# Antibody Fv design review: PTS system EIIA component 2

The target is N-acetylgalactosamine-specific PTS system EIIA component 2.

Target sequence: MLSIILTGHGGFASGMEKAMKQILGEQSQFIAIDFPETSSTALLTSQLEEAIAQLDCEDGIVFLTDLLGGTPFRVASTLAMQKPGCEVITGTNLQLATGDGAGARRVKR

Starting Fv, numbered sequentially along each chain: VH: EVQLVESGGGLVQPGGSLRLSCAASGFDLDYIPMNWVRQAPGKGLEWVGQIRKFSTTITTHYAESVKGRFTISRDDSKNSLYLQMNSLKTEDTAVYYCARFKPIGDYPHYWGQGTTVTVSS VL: DIVMTQTPLSLSVTPGQPASISCKSSQSVPQVFGRTLLNWVLQKPGQSPQRLIYEVSNRASGVPDRFSGSGSGTDFTLKISRVEAEDVGVYYCMQQHKTYTFGQGTKLEIK

Structure prediction before any mutation:
């Protein structure tokens, strides 16, 4: 099963997660990580690495990010280059996050 | 198929040293936290420590009972991890397992068959 | 360091009867990404441990529905609605926050 890590500025990830849970119910292979003003590149990197360690990543990971070129996108992209089977998607909205395309079409062998 | 095979157990005197190996197959150790767990004869399970590597960063954690005496390391070229045990005590006598745990979600835990360490005079 | 304390340490049950095992932590089990990483594992005689329950209350794949988990904070419970002969072994609760900790184990026997 494909794993999803959602990250974005401020409360983007946690807010999106709350909406996704209301629509789809609990998601076992899904982690949301916010990047608020009190965070840093180093802290976000550590949080994303911990999320990768806590998830089943054998079938791959999709990073969903809020904004092209922002810190969540850049950190996720750096980690994805270091781990085979990872992809980064940006400009995430609720339709993308809840759609079959993000989760169902990213299954890796 | 995921397999973990421990080796290097044996008889050793108190104060001695021993190095255990765990050969992993069916997956790459990279990005996956690996654990050592032990079980003394007739006793319960005791977590010994964990190693993980992400990118170039290696992080280890140890149970208080072994901290300062045991060191976990890995060799990515051999897809293996090691437990270096120094200053061994009789209470370190146990079967030692390497194990792969992923705490979030429904996925299997993988355990090796174990290797026996006996610390006695 | 979180200490996990199980009660009872030994349980003798007539087949078909229920069983209940308690696990109490010395401090609230912290959440990791909003999840309480409290597992129950079973070690059958001569076998490696197998996970029964993950994240407090979810049955692992292949685990019969007679097993259920519940709890929060410091108090967690594993229940078996009808004990069968194949359920013999030692049950451990396990928390997985930074350092991992097992309870002492509860040996379940058929009487």
């Amino acid at each position: 099963m494909l794993s999803i890590i959602l990250t974005g500025h401020g409360g983007f990830a946690s807010g999106m997660e709350k909406a996704m849970k209301q629509i789809l119910g609990e998601q076992s292979q899904f982690i949301a990580i916010d990047f608020p003003e009190t965070s840093s590149t180093a802290l976000l990197t550590s949080q994303l690495e911990e999320a990768i360690a806590q998830l089943d990543c054998e079938d791959g990971i999709v990073f969903l990010t809020d904004l092209l070129g922002g810190t969540p996108f850049r950190v996720a992209s750096t980690l994805a280059m270091q781990k085979p089977g990872c992809e980064v998607i940006t400009g995430t909205n609720l339709q993308l996050a809840t759609g079959d395309g993000a989760g169902a079409r990213r299954v890796k062998r | 198929e995921v397999q973990l095979v421990e080796s290097g157990g044996g008889l050793v005197q108190p104060g001695g040293s021993l190095r255990l190996s765990c050969a992993a197959s069916g997956f790459d150790l990279d990005y996956i936290p690996m654990n050592w767990v032990r079980q003394a004869p007739g006793k319960g399970l005791e977590w010994v420590g964990q190693i993980r590597k992400f990118s170039t960063t290696i992080t280890t954690h140890y149970a208080e009972s072994v901290k300062g005496r045991f060191t976990i390391s890995r060799d990515d070229s051999k897809n293996s991890l090691y437990l270096q045990m120094n200053s061994l005590k009789t209470e370190d006598t146990a079967v030692y397992y390497c194990a792969r745990f992923k705490p979030i979600g429904d996925y299997p835990h993988y355990w090796g068959q174990g290797t026996t360490v006996t610390v006695s005079s | 360091d979180i200490v996990m304390t199980q009660t009872p340490l030994s349980l003798s049950v007539t087949p078909g009867q229920p069983a209940s095992i308690s696990c109490k932590s010395s401090q609230s089990v912290p959440q990791v990404f909003g999840r309480t990483l409290l597992n129950w594992v079973l070690q059958k005689p001569g076998q490696s441990p197998q996970r029964l329950i993950y994240e407090v209350s979810n049955r692992a794949s292949g685990v019969p529905d007679r097993f259920s988990g519940s709890g929060s904070g410091t108090d967690f419970t594993l229940k078996i609605s009808r004990v069968e002969a194949e359920d013999v072994g030692v049950y451990y609760c396990m928390q997985q926050h930074k350092t991992y900790t097992f309870g002492q184990g509860t040996k379940l026997e058929i009487k």

All structures and binding effects described here are computed predictions, and none has been measured.

## 1. Light-chain F33→S

Light-chain F33, in CDR-L1, rests against target I31, I33, E50 and A51. Swapping it for serine is predicted to impair binding severely, and no reliable pose emerges. A small polar side chain probably cannot cover this largely nonpolar patch.

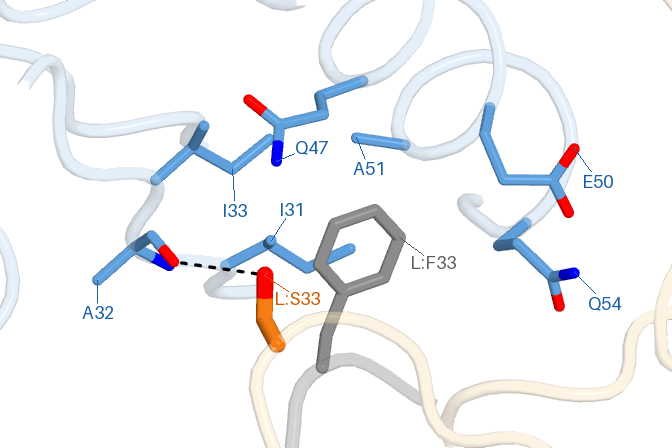
Light-chain F33→S near target I31, I33, E50 and A51, with the old side chain gray, the new one orange and target residues blue. In every panel, a dashed line is a polar contact in that particular model; the discussion ignores those that don't recur across predictions.

## 2. Heavy-chain I104→Q and light-chain R35→I

Heavy-chain I104 (CDR-H3) contacts target I31 and Q54, pairing backbones with the latter. Light-chain R35 (CDR-L1) hydrogen-bonds to the target backbone at Q27 and F30. Together, the swaps are computed to be strongly unfavorable. The complex cannot be modelled confidently; lost nonpolar packing, lost hydrogen bonds or both could be responsible.

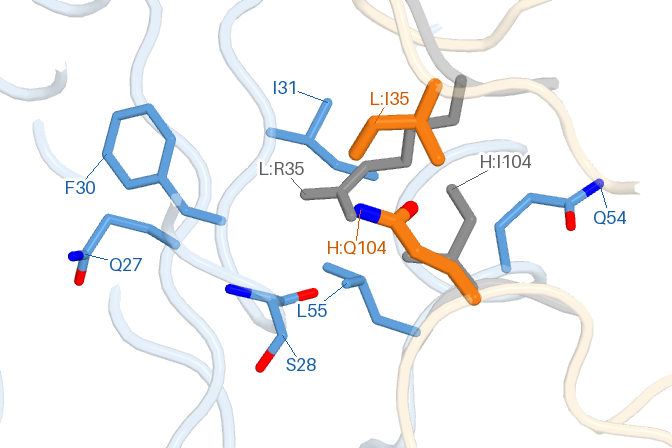
Heavy-chain I104→Q and light-chain R35→I, overlaid on the earlier pose beside target Q27, F30, I31 and Q54.

## 3. Heavy-chain D106→P

Heavy-chain D106, in CDR-H3, has no consistent target contact. Proline is predicted to improve binding, and this variant becomes the incumbent. It only grazes target S28 and Q29, while the hydrogen bond from heavy-chain Y31 moves from the backbone of target Q82 to its side chain. Proline may stiffen the loop, or removing a charge may help near this acidic surface.

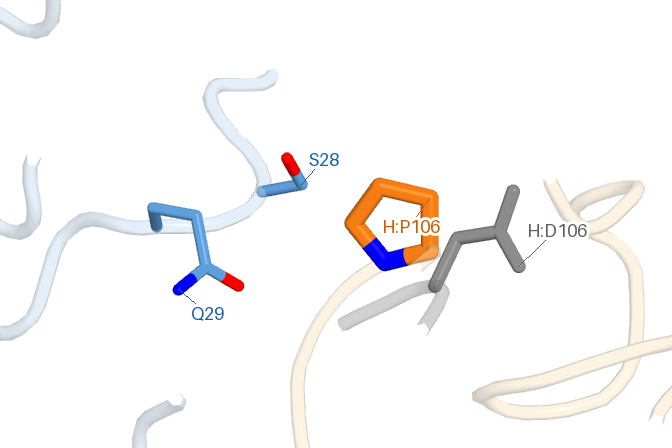
Heavy-chain D106→P beside target S28 and Q29.

## 4. Heavy-chain K102→E and light-chain R35→H

In the incumbent, heavy-chain K102 (CDR-H3) lies against target D56, and light-chain R35 hydrogen-bonds to the backbone of target Q27, S28 and F30. The pair is predicted to impair binding greatly, leaving no dependable pose. Glutamate may repel target D56, and histidine may fall short of the backbone, but their effects are not separated.

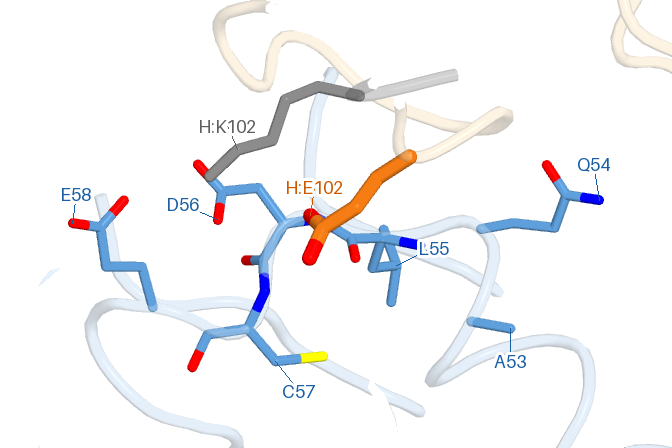
Heavy-chain K102→E, overlaid on the earlier pose near target L55, D56 and E58.

## 5. Heavy-chain G105→Y and light-chain Y54→T

Heavy-chain G105 (CDR-H3) brushes target S28 and Q29, and light-chain Y54, in the framework, just reaches target S28. This step is computed to be highly unfavorable, and the binder's placement becomes uncertain. Such faint contacts explain little. Tyrosine may crowd the loop, or threonine may weaken its framework support.

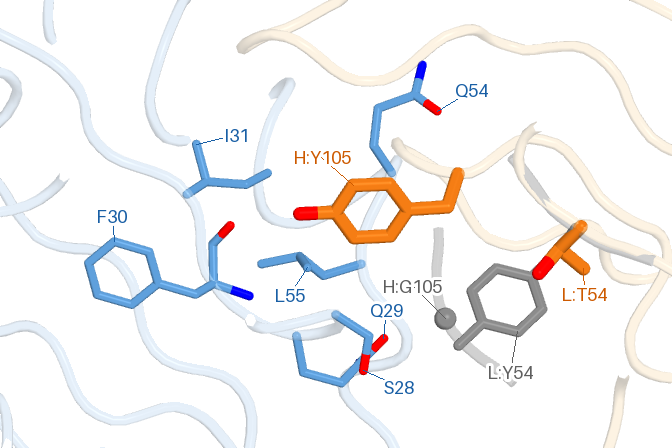
Heavy-chain G105→Y and light-chain Y54→T, overlaid on the earlier pose near target S28 and Q29.

## 6. Heavy-chain P103→T and Y107→K

Within CDR-H3, heavy-chain P103 contacts target Q54, while heavy-chain Y107 leans on target D56 and hydrogen-bonds to target D59. Predicted binding is essentially unchanged, so the incumbent stays.

Threonine adds a hydrogen bond to target Q54, and lysine forms a salt bridge with target D56. Among other shifts, the bond to target D59 disappears and light-chain V32 leaves target Q54, so gains and losses may cancel.

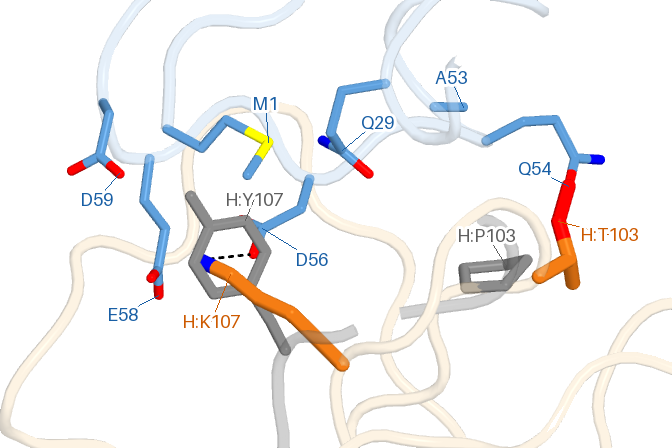
Heavy-chain P103→T and Y107→K with target Q54, D56 and D59.

## 7. Heavy-chain D30→Y

Heavy-chain D30, in CDR-H1, makes no stable contact with the target. Tyrosine is computed to be about neutral and is not kept. It merely skims target Q82, probably burying too little surface to matter.

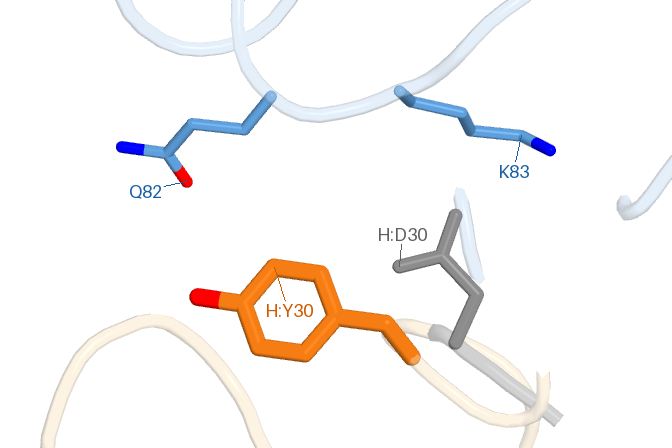
Heavy-chain D30→Y near target Q82 and K83.

## 8. Heavy-chain P103→T and Y107→G

The incumbent still has heavy-chain P103 against target Q54, and heavy-chain Y107 against target D56 and D59. This combination is predicted to improve binding, and both swaps carry forward.

Threonine now hydrogen-bonds to both the backbone and side chain of target Q54, while glycine makes no lasting contact. Only heavy-chain position 107 differs from step 6, suggesting that glycine lets the loop settle better than lysine does. Threonine's own contribution is not isolated.

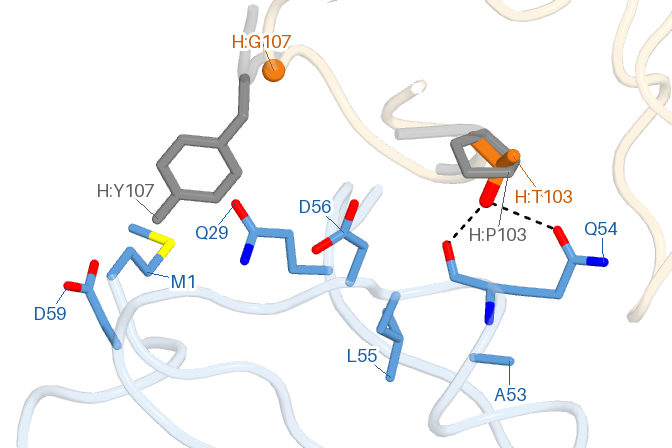
Heavy-chain P103→T and Y107→G with target Q54, D56 and D59.

## 9. Heavy-chain I32→L and K102→R

Heavy-chain I32 (CDR-H1) and K102 both contact target D56, and the lysine also hydrogen-bonds to the backbone of target L55. The swaps are computed to be unfavorable.

Leucine shifts to target C57, arginine forms salt bridges with target D56 and E58, and heavy-chain D30 gains one with target K83. These added charge pairs may not repay the lost backbone bond or the altered packing.

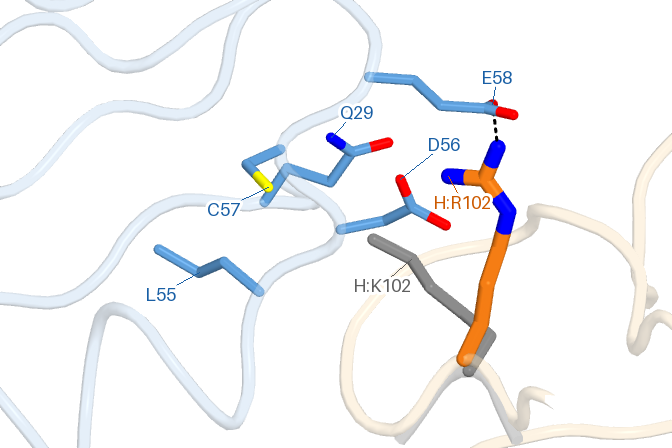
Heavy-chain K102→R near target L55, D56 and E58.

## 10. Heavy-chain I104→L and light-chain V29→L

Heavy-chain I104 nestles against target I31, Q54 and L55 and bonds to the Q54 backbone. Light-chain V29 (CDR-L1) has no regular target partner. The two leucines are predicted to impair binding. Contacts stay the same and do not explain the result; side-chain shape or internal loop packing may matter.

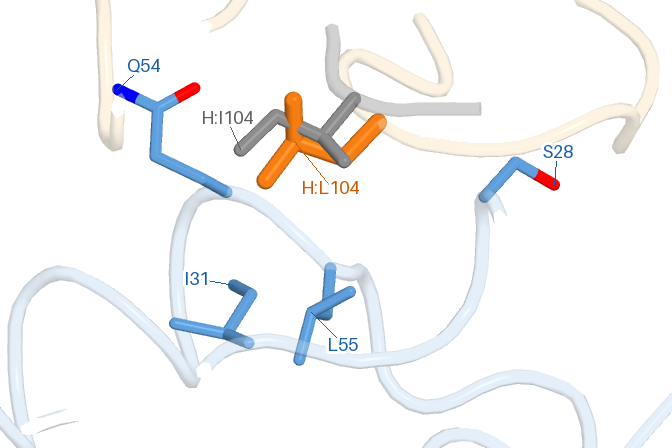
Heavy-chain I104→L beside target I31, Q54 and L55.

## 11. Heavy-chain F101→K and G105→S

In CDR-H3, heavy-chain F101 and G105 lightly touch target D56 and S28, respectively. Replacing both is computed to be very unfavorable, with no trustworthy pose. Either could support the loop's shape. Step 5 also removes this glycine, which hints at a structural role, although neither step changes it alone.

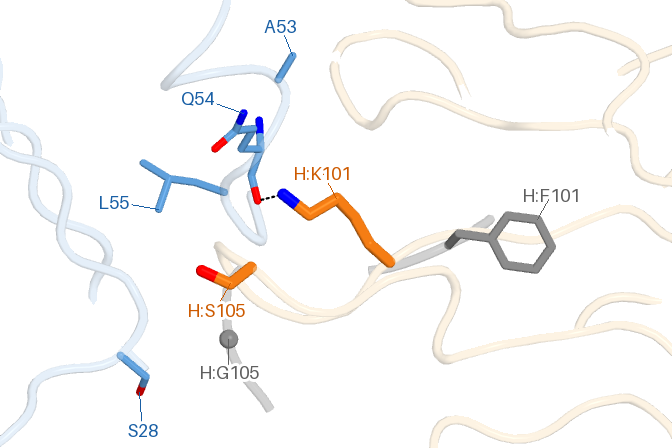
Heavy-chain F101→K and G105→S near target S28, Q54 and L55.

## 12. Heavy-chain Y31→L and light-chain F33→P

Heavy-chain Y31 (CDR-H1) lies along target Q82 and K83, hydrogen-bonding to the Q82 backbone. Light-chain F33 covers target I31, I33, E50 and A51. The variant is predicted to impair binding sharply and cannot be placed with confidence. Given step 1, losing the phenylalanine ring is the likelier cause.

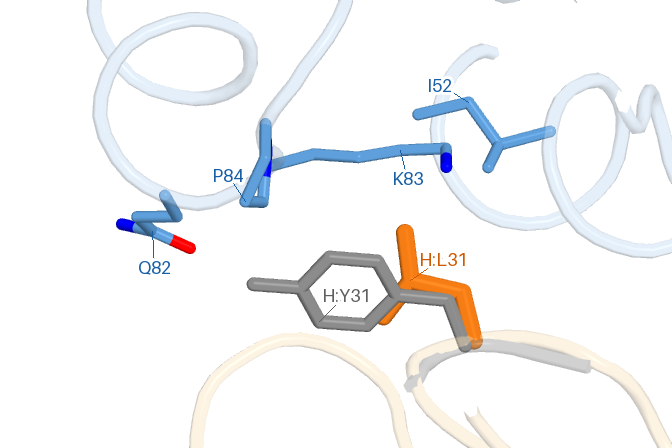
Heavy-chain Y31→L, overlaid on the earlier pose near target Q82 and K83.

## 13. Heavy-chain Y31→N and light-chain R35→S

Heavy-chain Y31 meets target Q82 and K83, while light-chain R35 holds the backbone of target Q27, S28 and F30. These swaps are computed to be unfavorable.

The binder adopts a different pose, with asparagine against target I33 and Q47 and serine just reaching target K83. Losing the arginine may release an anchor, consistent with steps 2 and 4, though each includes another swap.

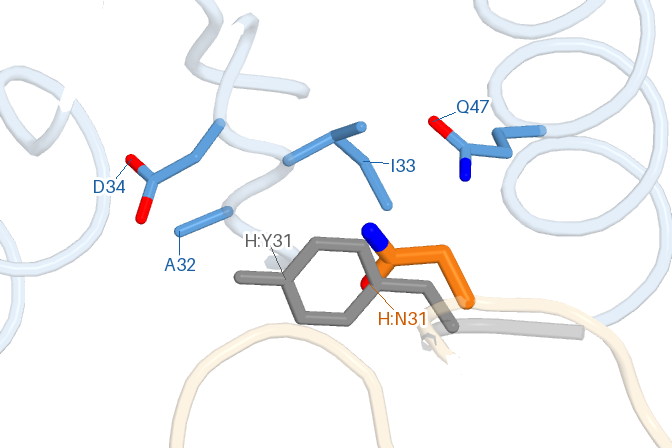
Heavy-chain Y31→N near target I33 and Q47, with the old binder overlaid on the new pose.

## 14. Heavy-chain Y31→L and P33→M

In CDR-H1, heavy-chain Y31 contacts target Q82 and K83, and heavy-chain P33 sits on target A53. The pair is predicted to improve binding and joins the incumbent.

Leucine keeps only the contact with target K83, while methionine spans target A53 and Q54. Broader packing on the helix may outweigh the lost hydrogen bond, but neither swap is tested alone.

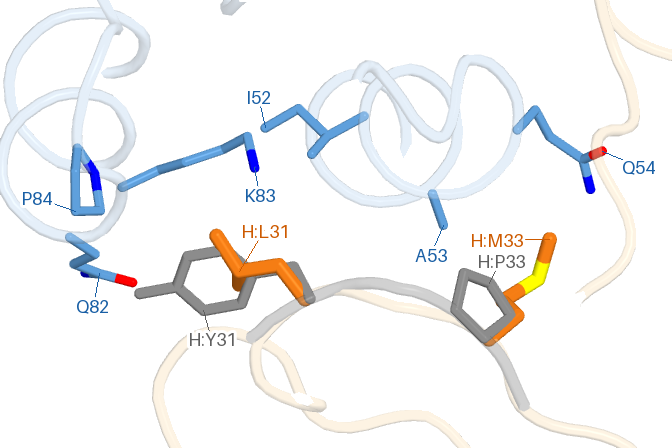
Heavy-chain Y31→L and P33→M with target A53, Q54, Q82 and K83.

## The resulting design

The step 14 variant ranks best, carrying heavy-chain Y31→L, P33→M, P103→T, D106→P and Y107→G with an unchanged light chain. Together these are predicted to improve binding greatly over the start, and the interface is modelled with moderate confidence.

Final sequence: VH: EVQLVESGGGLVQPGGSLRLSCAASGFDLDLIMMNWVRQAPGKGLEWVGQIRKFSTTITTHYAESVKGRFTISRDDSKNSLYLQMNSLKTEDTAVYYCARFKTIGPGPHYWGQGTTVTVSS VL: DIVMTQTPLSLSVTPGQPASISCKSSQSVPQVFGRTLLNWVLQKPGQSPQRLIYEVSNRASGVPDRFSGSGSGTDFTLKISRVEAEDVGVYYCMQQHKTYTFGQGTKLEIK

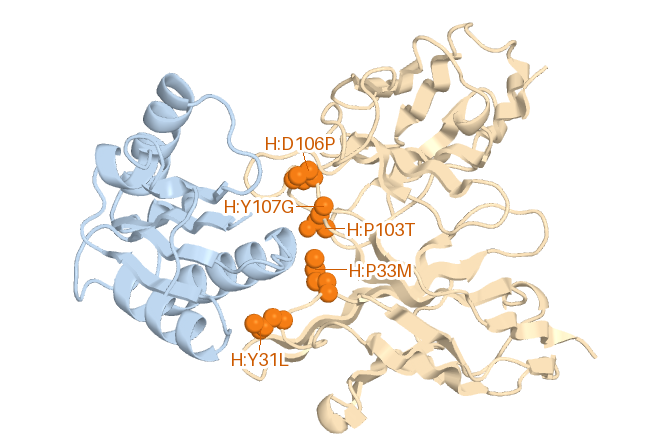
The whole final complex, with the target pale blue, the binder pale orange and side chains that differ from the start as orange spheres.

## What this target wants from a binder

The predictions favor nonpolar cover around target I31, supplied by phenylalanine at light-chain 33 and isoleucine at heavy-chain 104. The phenylalanine has the clearest support, from a single swap. Around target A53 and Q54, the favored design places methionine at heavy-chain 33 and a hydrogen-bonding threonine at heavy-chain 103, while leucine suffices at heavy-chain 31 beside target K83. Proline at heavy-chain 106 and glycines at 105 and 107 appear to suit the loop.

Basic residues supply polar anchors. Light-chain R35 reaches the backbone of target Q27, S28 and F30, and heavy-chain K102 sits against target D56. Heavy-chain R52 pairs with target E50, and heavy-chain R100 with target D56 and E58, though neither is varied here.

The predictions argue against removing light-chain F33. On the weaker evidence of paired swaps, they also disfavor replacing light-chain R35, enlarging heavy-chain G105 or putting an acid at heavy-chain 102. Even conservative swaps at heavy-chain 102 and 104 warrant caution, and extra salt bridges do not ensure better predicted binding.